# Reshaping an antibody interface against a DUF771 protein

The target was a DUF771 domain-containing protein from Sporolactobacillus.

Target sequence: MEQDKTFWNFKDLEQHTGYKYLWLTRNILFRPEWRKKLDADNGGPVFYPRRPGQRWKFIAEPMEQFLKDNFKDLFREAG

The binder was an antibody Fv, with residues numbered sequentially along each chain shown.

Starting sequences: VH: EVKLLESGGGLVKPGGSLKLSCTASGITFSDDSMSWVRQIPEKRLEWVASISKSGDTKYPDSVAGRFTISRDNVRNILYLQMSSLRSEDTALYYCARNSAFAYWGQGTLVTVSS VL: DIVMTQAAFSNPVTLGTSASISCRSTKSSPKFSIGEYLYWYLQKPGQSPQLLIYQLIFRVSGVPNRFSSSGSGTDFTLRISRVEAEDVGVYYCAQNNGEQFTFGGGTKLEIK

Structure prediction before any mutation:
């Protein structure tokens, strides 16, 4: 059994969701209602870059749980 | 205000050596990576060396084994030791700070010509 | 190696209108999202390059919001709305795959 990663980079998030960088940032990570829950500054699993060269980092387990718990609302086709 | 200033450029014959310097002021120099990027006049930019804050170095194949980046974090000086110089190394050499090259100096010209 | 490709010239634009500058990479990275490592630089005449946009979507502090960047896969675009005379110069895209930092050939923005 492969060891689970404790942290994801952005490529890991792309592979897990099947969506790409611009879509994920625009539709999830920078949507205000979800950023409130996701930002590590608020206790969430996402470390947002704050200056040039800082990388995205995700705490894998709680990020995966967030995606599962909110799957319908996150990936719903717009009308 | 961040300022980067390169020096040490000049005319050198093929096979020769030069050592470039870059000084920095106005920021905490040691907390970030530093790089050298060169530009052939009116042509493309090319990355040539980087050094992390922990001292790890990286080079493209075009200069690997010929160029050595180093730095003195106490004095805020970045160096590029160039050896076995070739005519294709002729360029304006910029010092850059940050892994995304957020700060650039004005460049120092290296001309390799017989 | 990842090669970044740009046209040498943009379509000339009238001041106050929009310009777009395209950049294409030869392949995606197996380890990193190219979008996360995509950068845009401007070199104004007689000046050093300056960073405009990092990691595809972030503007450097002080860069006007009329500069924006988008793209996916291997195709990326810098859009400049309400072009001003000070926007003249050569625009470079670049990527950093964790091993190398490679620049596109640059695209000169022209004003009619």
């Amino acid at each position: 059994m492969e060891q689970d990663k404790t942290f994801w980079n952005f490529k890991d998030l792309e592979q897990h969701t099947g969506y790409k960088y611009l879509w994920l940032t625009r539709n999830i990570l920078f949507r205000p209602e979800w950023r409130k829950k996701l930002d590590a500054d608020n206790g969430g699993p996402v470390f947002y870059p704050r200056r040039p060269g800082q990388r995205w980092k995700f705490i894998a387990e709680p990020m995966e749980q967030f995606l599962k718990d909110n799957f319908k609302d996150l990936f719903r086709e717009a009308g | 205000e961040v300022k980067l200033l390169e020096s040490g450029g000049g005319l050198v014959k093929p096979g020769g050596s030069l050592k470039l310097s870059c000084t920095a002021s106005g920021i905490t120099f040691s907390d970030d990576s530093m790089s050298w990027v060169r530009q052939i006049p009116e042509k493309r930019l090319e990355w040539v060396a980087s050094i992390s804050k922990s001292g790890d170095t990286k080079y493209p194949d075009s200069v690997a084994g010929r160029f050595t980046i180093s730095r003195d974090n106490v004095r805020n000086i970045l160096y590029l030791q160039m050896s076995s110089l070739r005519s294709e190394d002729t360029a304006l050499y910029y010092c850059a700070r940050n892994s995304a090259f957020a700060y650039w100096g004005q460049g120092t010209l290296v001309t390799v010509s017989s | 190696d990842i090669v970044m490709t740009q046209a040498a010239f943009s379509n000339p634009v009238t001041l106050g209108t929009s310009a777009s500058i395209s950049c294409r990479s030869t392949k995606s990275s197996p380890k990193f999202s190219i979008g996360e490592y995509l950068y845009w630089y401007l070199q104004k005449p007689g000046q050093s390059p300056q960073l405009l946009i990092y990691q595809l979507i972030f503007r450097v502090s002080g860069v006007p919001n009329r500069f924006s960047s988008s793209g996916s896969g291997t195709d990326f675009t810098l859009r400049i709305s309400r072009v001003e005379a000070e926007d003249v110069g050569v625009y470079y895209c670049a990527q950093n795959n964790g091993e190398q930092f490679t620049f596109g050939g640059g695209t000169k923005l022209e004003i009619k």

The target's site combined helical residues, including K11, E14, Y21, T25 and F30, with loop residue K20 and an arginine-rich loop from P49 to W56. Binder residues are always labelled heavy or light here, and the parent sequence means the best design at the time of each trial. All structures and outcomes were computed, and none was confirmed by experiment.

## Light CDR1, light CDR2 and the target helices

In the first trial, light P30M appeared to compromise predicted binding severely. The proline had only grazed target K11, and the variant could not be placed reliably on the target. So faint a contact explains little, although proline's rigid ring may have shaped light CDR1.

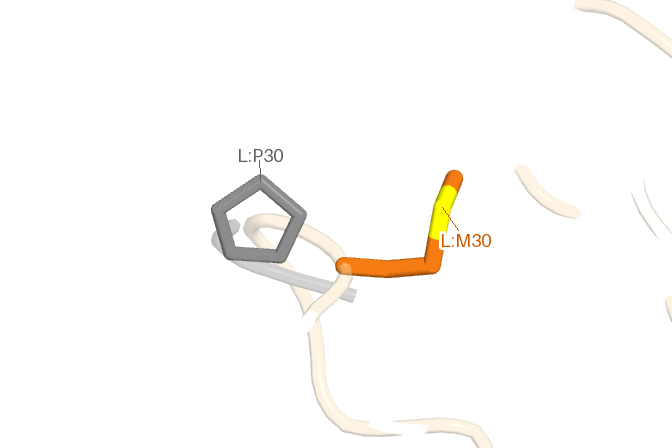
Light P30M, with the old side chain gray and the new one orange; target residues, otherwise blue, are too distant to be drawn. The close-ups each come from a single predicted structure, whose polar contacts are dashed; the discussion ignores those that don't recur across predictions.

Think of the next pair, light S29D and light S33G, as a predicted upgrade to binding. Light S29 had brushed target K11, and light S33 had hydrogen-bonded to target E14. Neither replacement held a steady contact. Elsewhere, light F32 settled against target K11, while light Q55 lost its hydrogen bond to the backbone of target Q54. Added charge or flexibility may have repositioned the loop, but neither swap could be credited alone. Both entered the parent sequence.

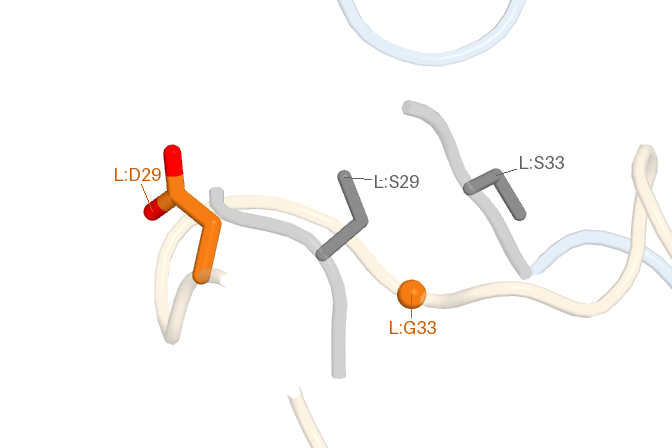
Light S29D and light S33G, with the old binder laid onto the new pose and no target residue near enough to draw.

Light Y39F with light I57G greatly weakened modelled binding. Light Y39 had lightly touched target R55, whereas light I57 had rested against target T25 and F30. With the tyrosine's hydroxyl and the whole isoleucine side chain gone, no dependable binding arrangement emerged. Lost hydrophobic packing was a plausible cause, though the swaps were not tested separately.

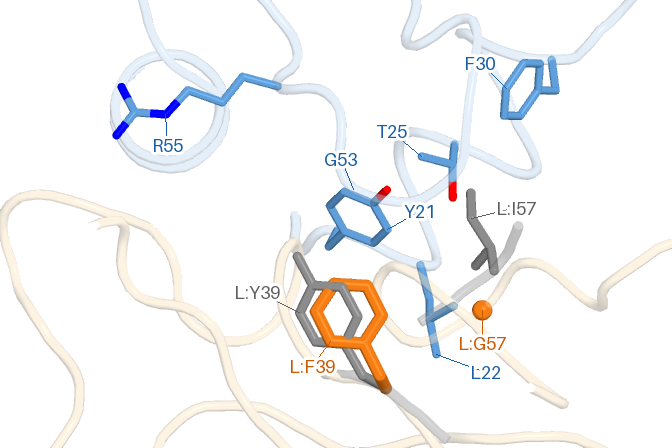
Light Y39F and light I57G, with target Y21, L22, T25, F30, G53 and R55.

Judged against the parent sequence, light F32V with light I57N conferred sharply diminished predicted binding, and the complex became uncertain. Valine shortened the side chain that had lain against target K11, while asparagine put a polar amide where isoleucine had met target T25 and F30. Both replacements of light I57 were consistent with a need for nonpolar bulk, but each came with a second swap.

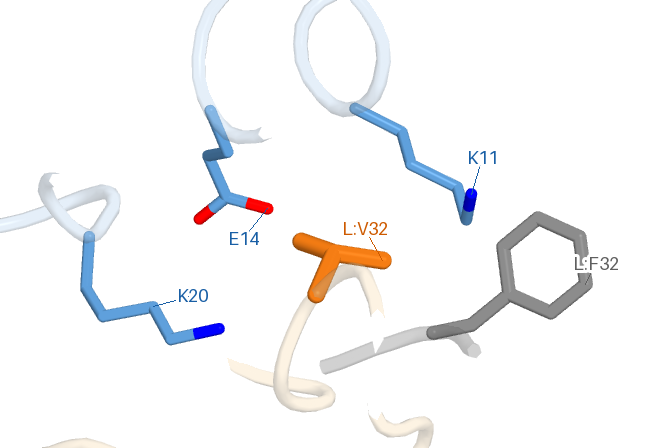
Light F32V, with the variant laid onto the earlier design's pose beside target K11, E14 and K20.

## The target's proline loop and its surroundings

Heavy A102W with light F58W appeared to impair computed binding greatly. The small heavy A102 had sat against target P52, and light F58 had fitted among target F30, P49 and W56. The variant had no trustworthy placement. Tryptophan offers more hydrophobic surface but needs room, and either site may have been too tight.

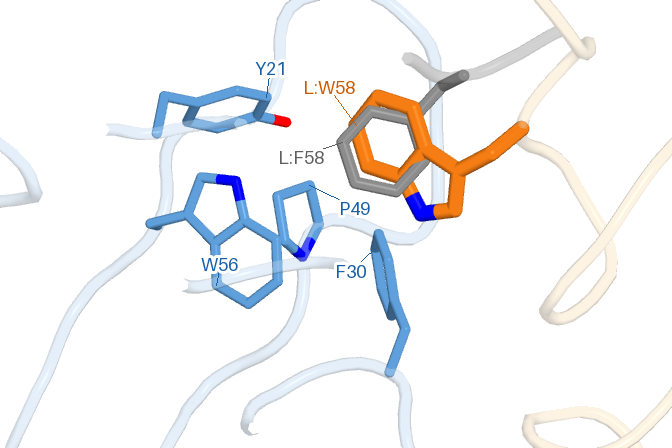
Light F58W, with target Y21, F30, P49 and W56.

In the modelling, light G35V appeared to compromise binding severely. The glycine had made only glancing contact with target Y21, yet valine left the binder without a well-defined position. Glycine permits backbone turns that branched valine resists, so loop geometry may have mattered more than direct contact.

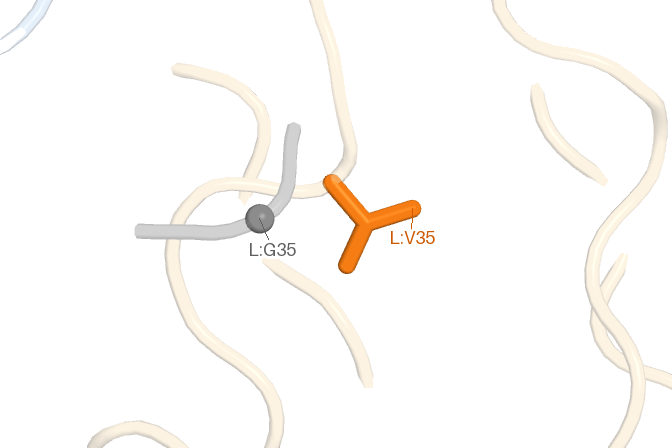
Light G35V, with no target residue close enough to be shown.

Think of heavy S30D with light F32L as an upgrade to expected binding. Heavy S30 had lacked a steady partner, whereas the aspartate leaned against target Q54 and hydrogen-bonded to it, as suits a good acceptor such as carboxylate. Light L32 preserved the packing against target K11, whose long hydrocarbon stem can accommodate a nonpolar neighbour. The new polar contact may have helped, though its contribution was not isolated. Both swaps were carried forward.

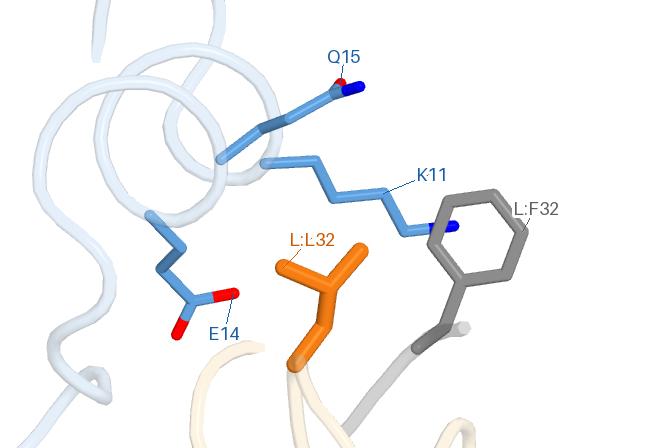
Light F32L, with the old binder laid onto the new pose beside target K11, E14 and Q15.

Heavy S99L with light L56W strongly weakened predicted binding. Heavy S99 had skimmed target G53, and leucine also grazed target R55. Light L56 had packed against target Y21, and tryptophan extended that contact to target L22. Heavy N98 gained a hydrogen bond to the backbone of target G53, while light Y39 lost one to target R55. These contacts did not readily explain so large a decline.

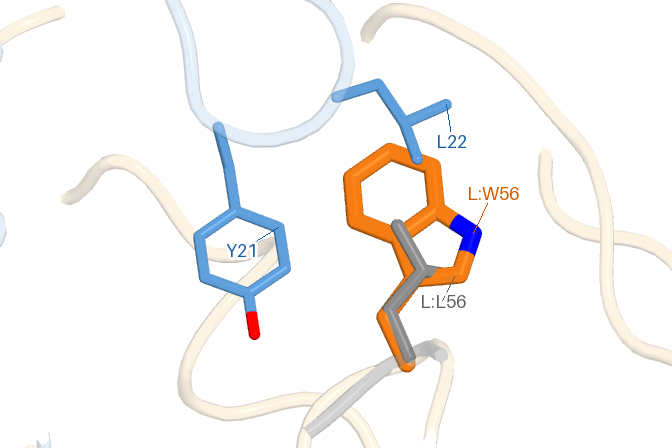
Light L56W, with target Y21 and L22.

Compared with the parent sequence, light P30V with light G98W conferred much poorer modelled binding. Valine lost the proline's faint contact, by then with target K20. Tryptophan lay against target R55, which glycine had scarcely reached. Although aromatic rings often pair well with arginine, replacing a proline and a glycine may have distorted the binder's loops.

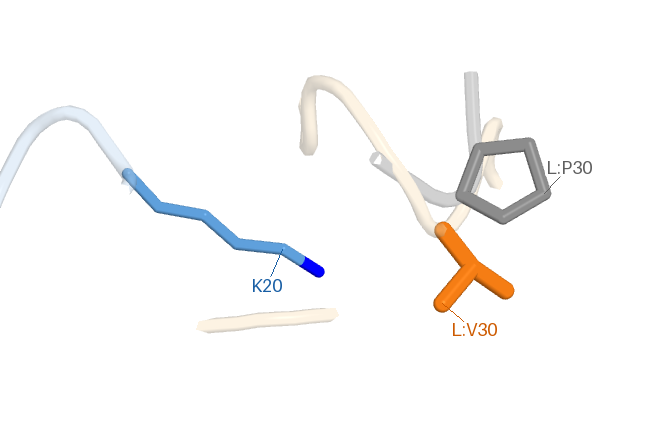
Light P30V, with target K20.

## Around target E14, K20 and Y21

Light I34D appeared to improve predicted binding. Isoleucine had made no lasting contact, but aspartate packed against target K20 and used its backbone to hydrogen-bond to target E14. A short, negative side chain plausibly suited the positive lysine. The gain came despite the loss of a hydrogen bond from light Y39 to target R55, and the swap joined the parent sequence.

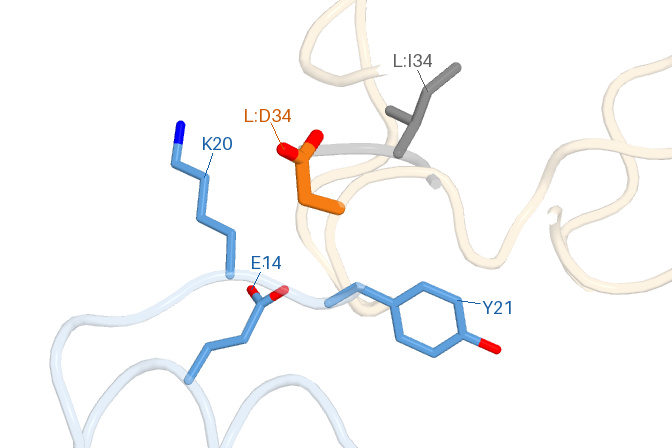
Light I34D, with target E14, K20 and Y21.

By the computation, light D34E with light L56A appeared to compromise binding badly. The longer glutamate stayed against target K20 but lost the backbone hydrogen bond to target E14. Alanine only brushed target Y21 and L22, where leucine had packed against the tyrosine. Light E36 gained contact with target F10, and light Y54 bonded to the backbone of target R50. However, heavy A100 left target P52, and light N96 lost its backbone hydrogen bond to target R55. Side-chain length may have mattered at either swapped position.

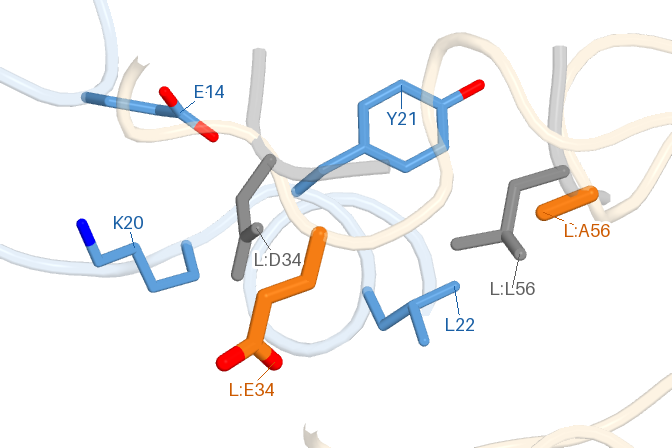
Light D34E and light L56A, with target E14, K20, Y21 and L22.

## The arginine-rich loop and the neighbouring light chain

Think of light L32Y as a roughly neutral swap for predicted binding. In this parent sequence, leucine only grazed target K11, E14 and R55. Tyrosine rested against target R55, a chemically reasonable pairing that brought no clear benefit, so leucine stayed.

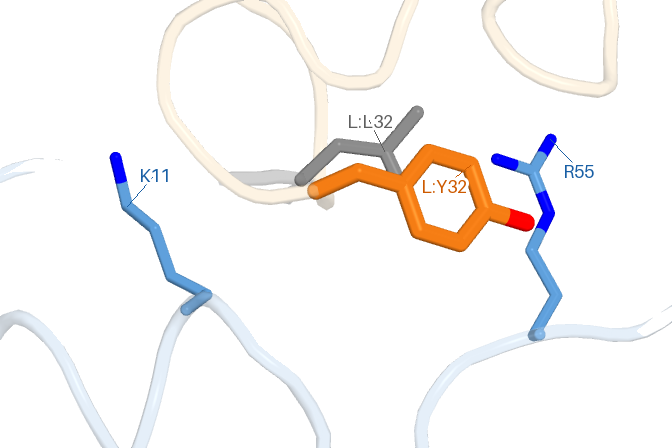
Light L32Y, with target K11 and R55.

Heavy D31H with light Q55I weakened computed binding. Histidine lost the aspartate's marginal contact with target G53. Light I55 kept the backbone hydrogen bond to target Y21 and added packing against target P49. Meanwhile, light D34 came off target K20 and sat near the negative target E14. Repulsion there, away from either swap, may have outweighed the new packing.

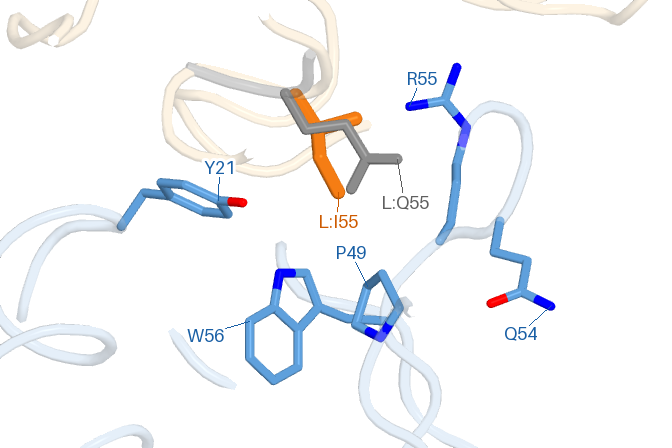
Light Q55I, with target Y21, P49, Q54, R55 and W56.

Set against the parent sequence, heavy F29V with light Y54I conferred far weaker predicted binding and no reliable complex. Heavy F29 had hardly reached target R51. Light Y54, a framework residue, had lain against target R51 and P52 and hydrogen-bonded to the arginine's backbone. Isoleucine lacks both the ring and the hydroxyl, a likely cost, although shrinking heavy F29 could also have disturbed its loop.

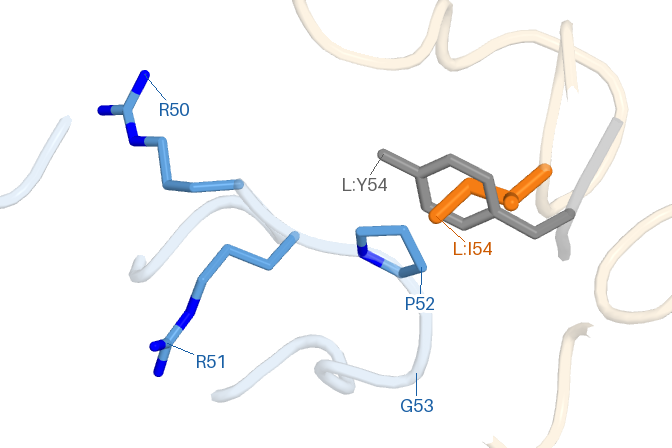
Light Y54I, with target R50, R51, P52 and G53.

Light D34F appeared to impair modelled binding greatly. Phenylalanine kept neither of the aspartate's contacts with target E14 and K20, and light N96 lost its backbone hydrogen bond to target R55. Light E36 gained packing against target W56, and light Y37 and light Y39 engaged target R55, without making up the difference. Like the original isoleucine, a hydrophobic residue found no steady partner by this charged patch.

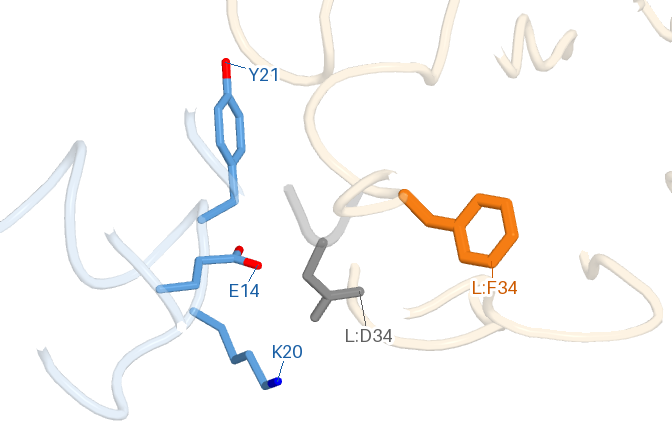
Light D34F, with target E14, K20 and Y21.

## The whole interface

The best design carried heavy S30D, light S29D, light F32L, light S33G and light I34D. It was predicted to bind far better than the start, with a confidently modelled interface, although the contact between heavy D30 and target Q54 was no longer among its steady ones.

Final sequences: VH: EVKLLESGGGLVKPGGSLKLSCTASGITFDDDSMSWVRQIPEKRLEWVASISKSGDTKYPDSVAGRFTISRDNVRNILYLQMSSLRSEDTALYYCARNSAFAYWGQGTLVTVSS VL: DIVMTQAAFSNPVTLGTSASISCRSTKSDPKLGDGEYLYWYLQKPGQSPQLLIYQLIFRVSGVPNRFSSSGSGTDFTLRISRVEAEDVGVYYCAQNNGEQFTFGGGTKLEIK

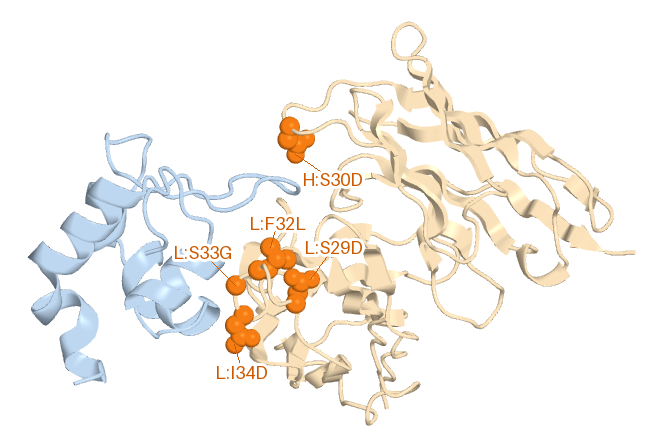
The final complex, with the target pale blue, the binder pale orange and side chains that differ from the start as orange spheres.

The predictions favored surrounding target P52 with heavy N98, the small heavy A100 and heavy A102, nonpolar light L51 and aromatic light Y54. They also favored hydrophobic side chains of the existing size at light L56, light I57 and light F58, which together covered target Y21, T25, F30, P49 and W56. Light E36 added packing against target Y21, while backbone hydrogen bonds tied light Q55 to that tyrosine and light N96 to target R55.

The clearest single preference was for short, acidic light D34 beside target K20, rather than a hydrophobic residue. The predictions also favored keeping light P30 and light G35, probably for loop shape. With less certainty, because those swaps came in pairs, they argued against shrinking the hydrophobic contact residues or enlarging them to tryptophan.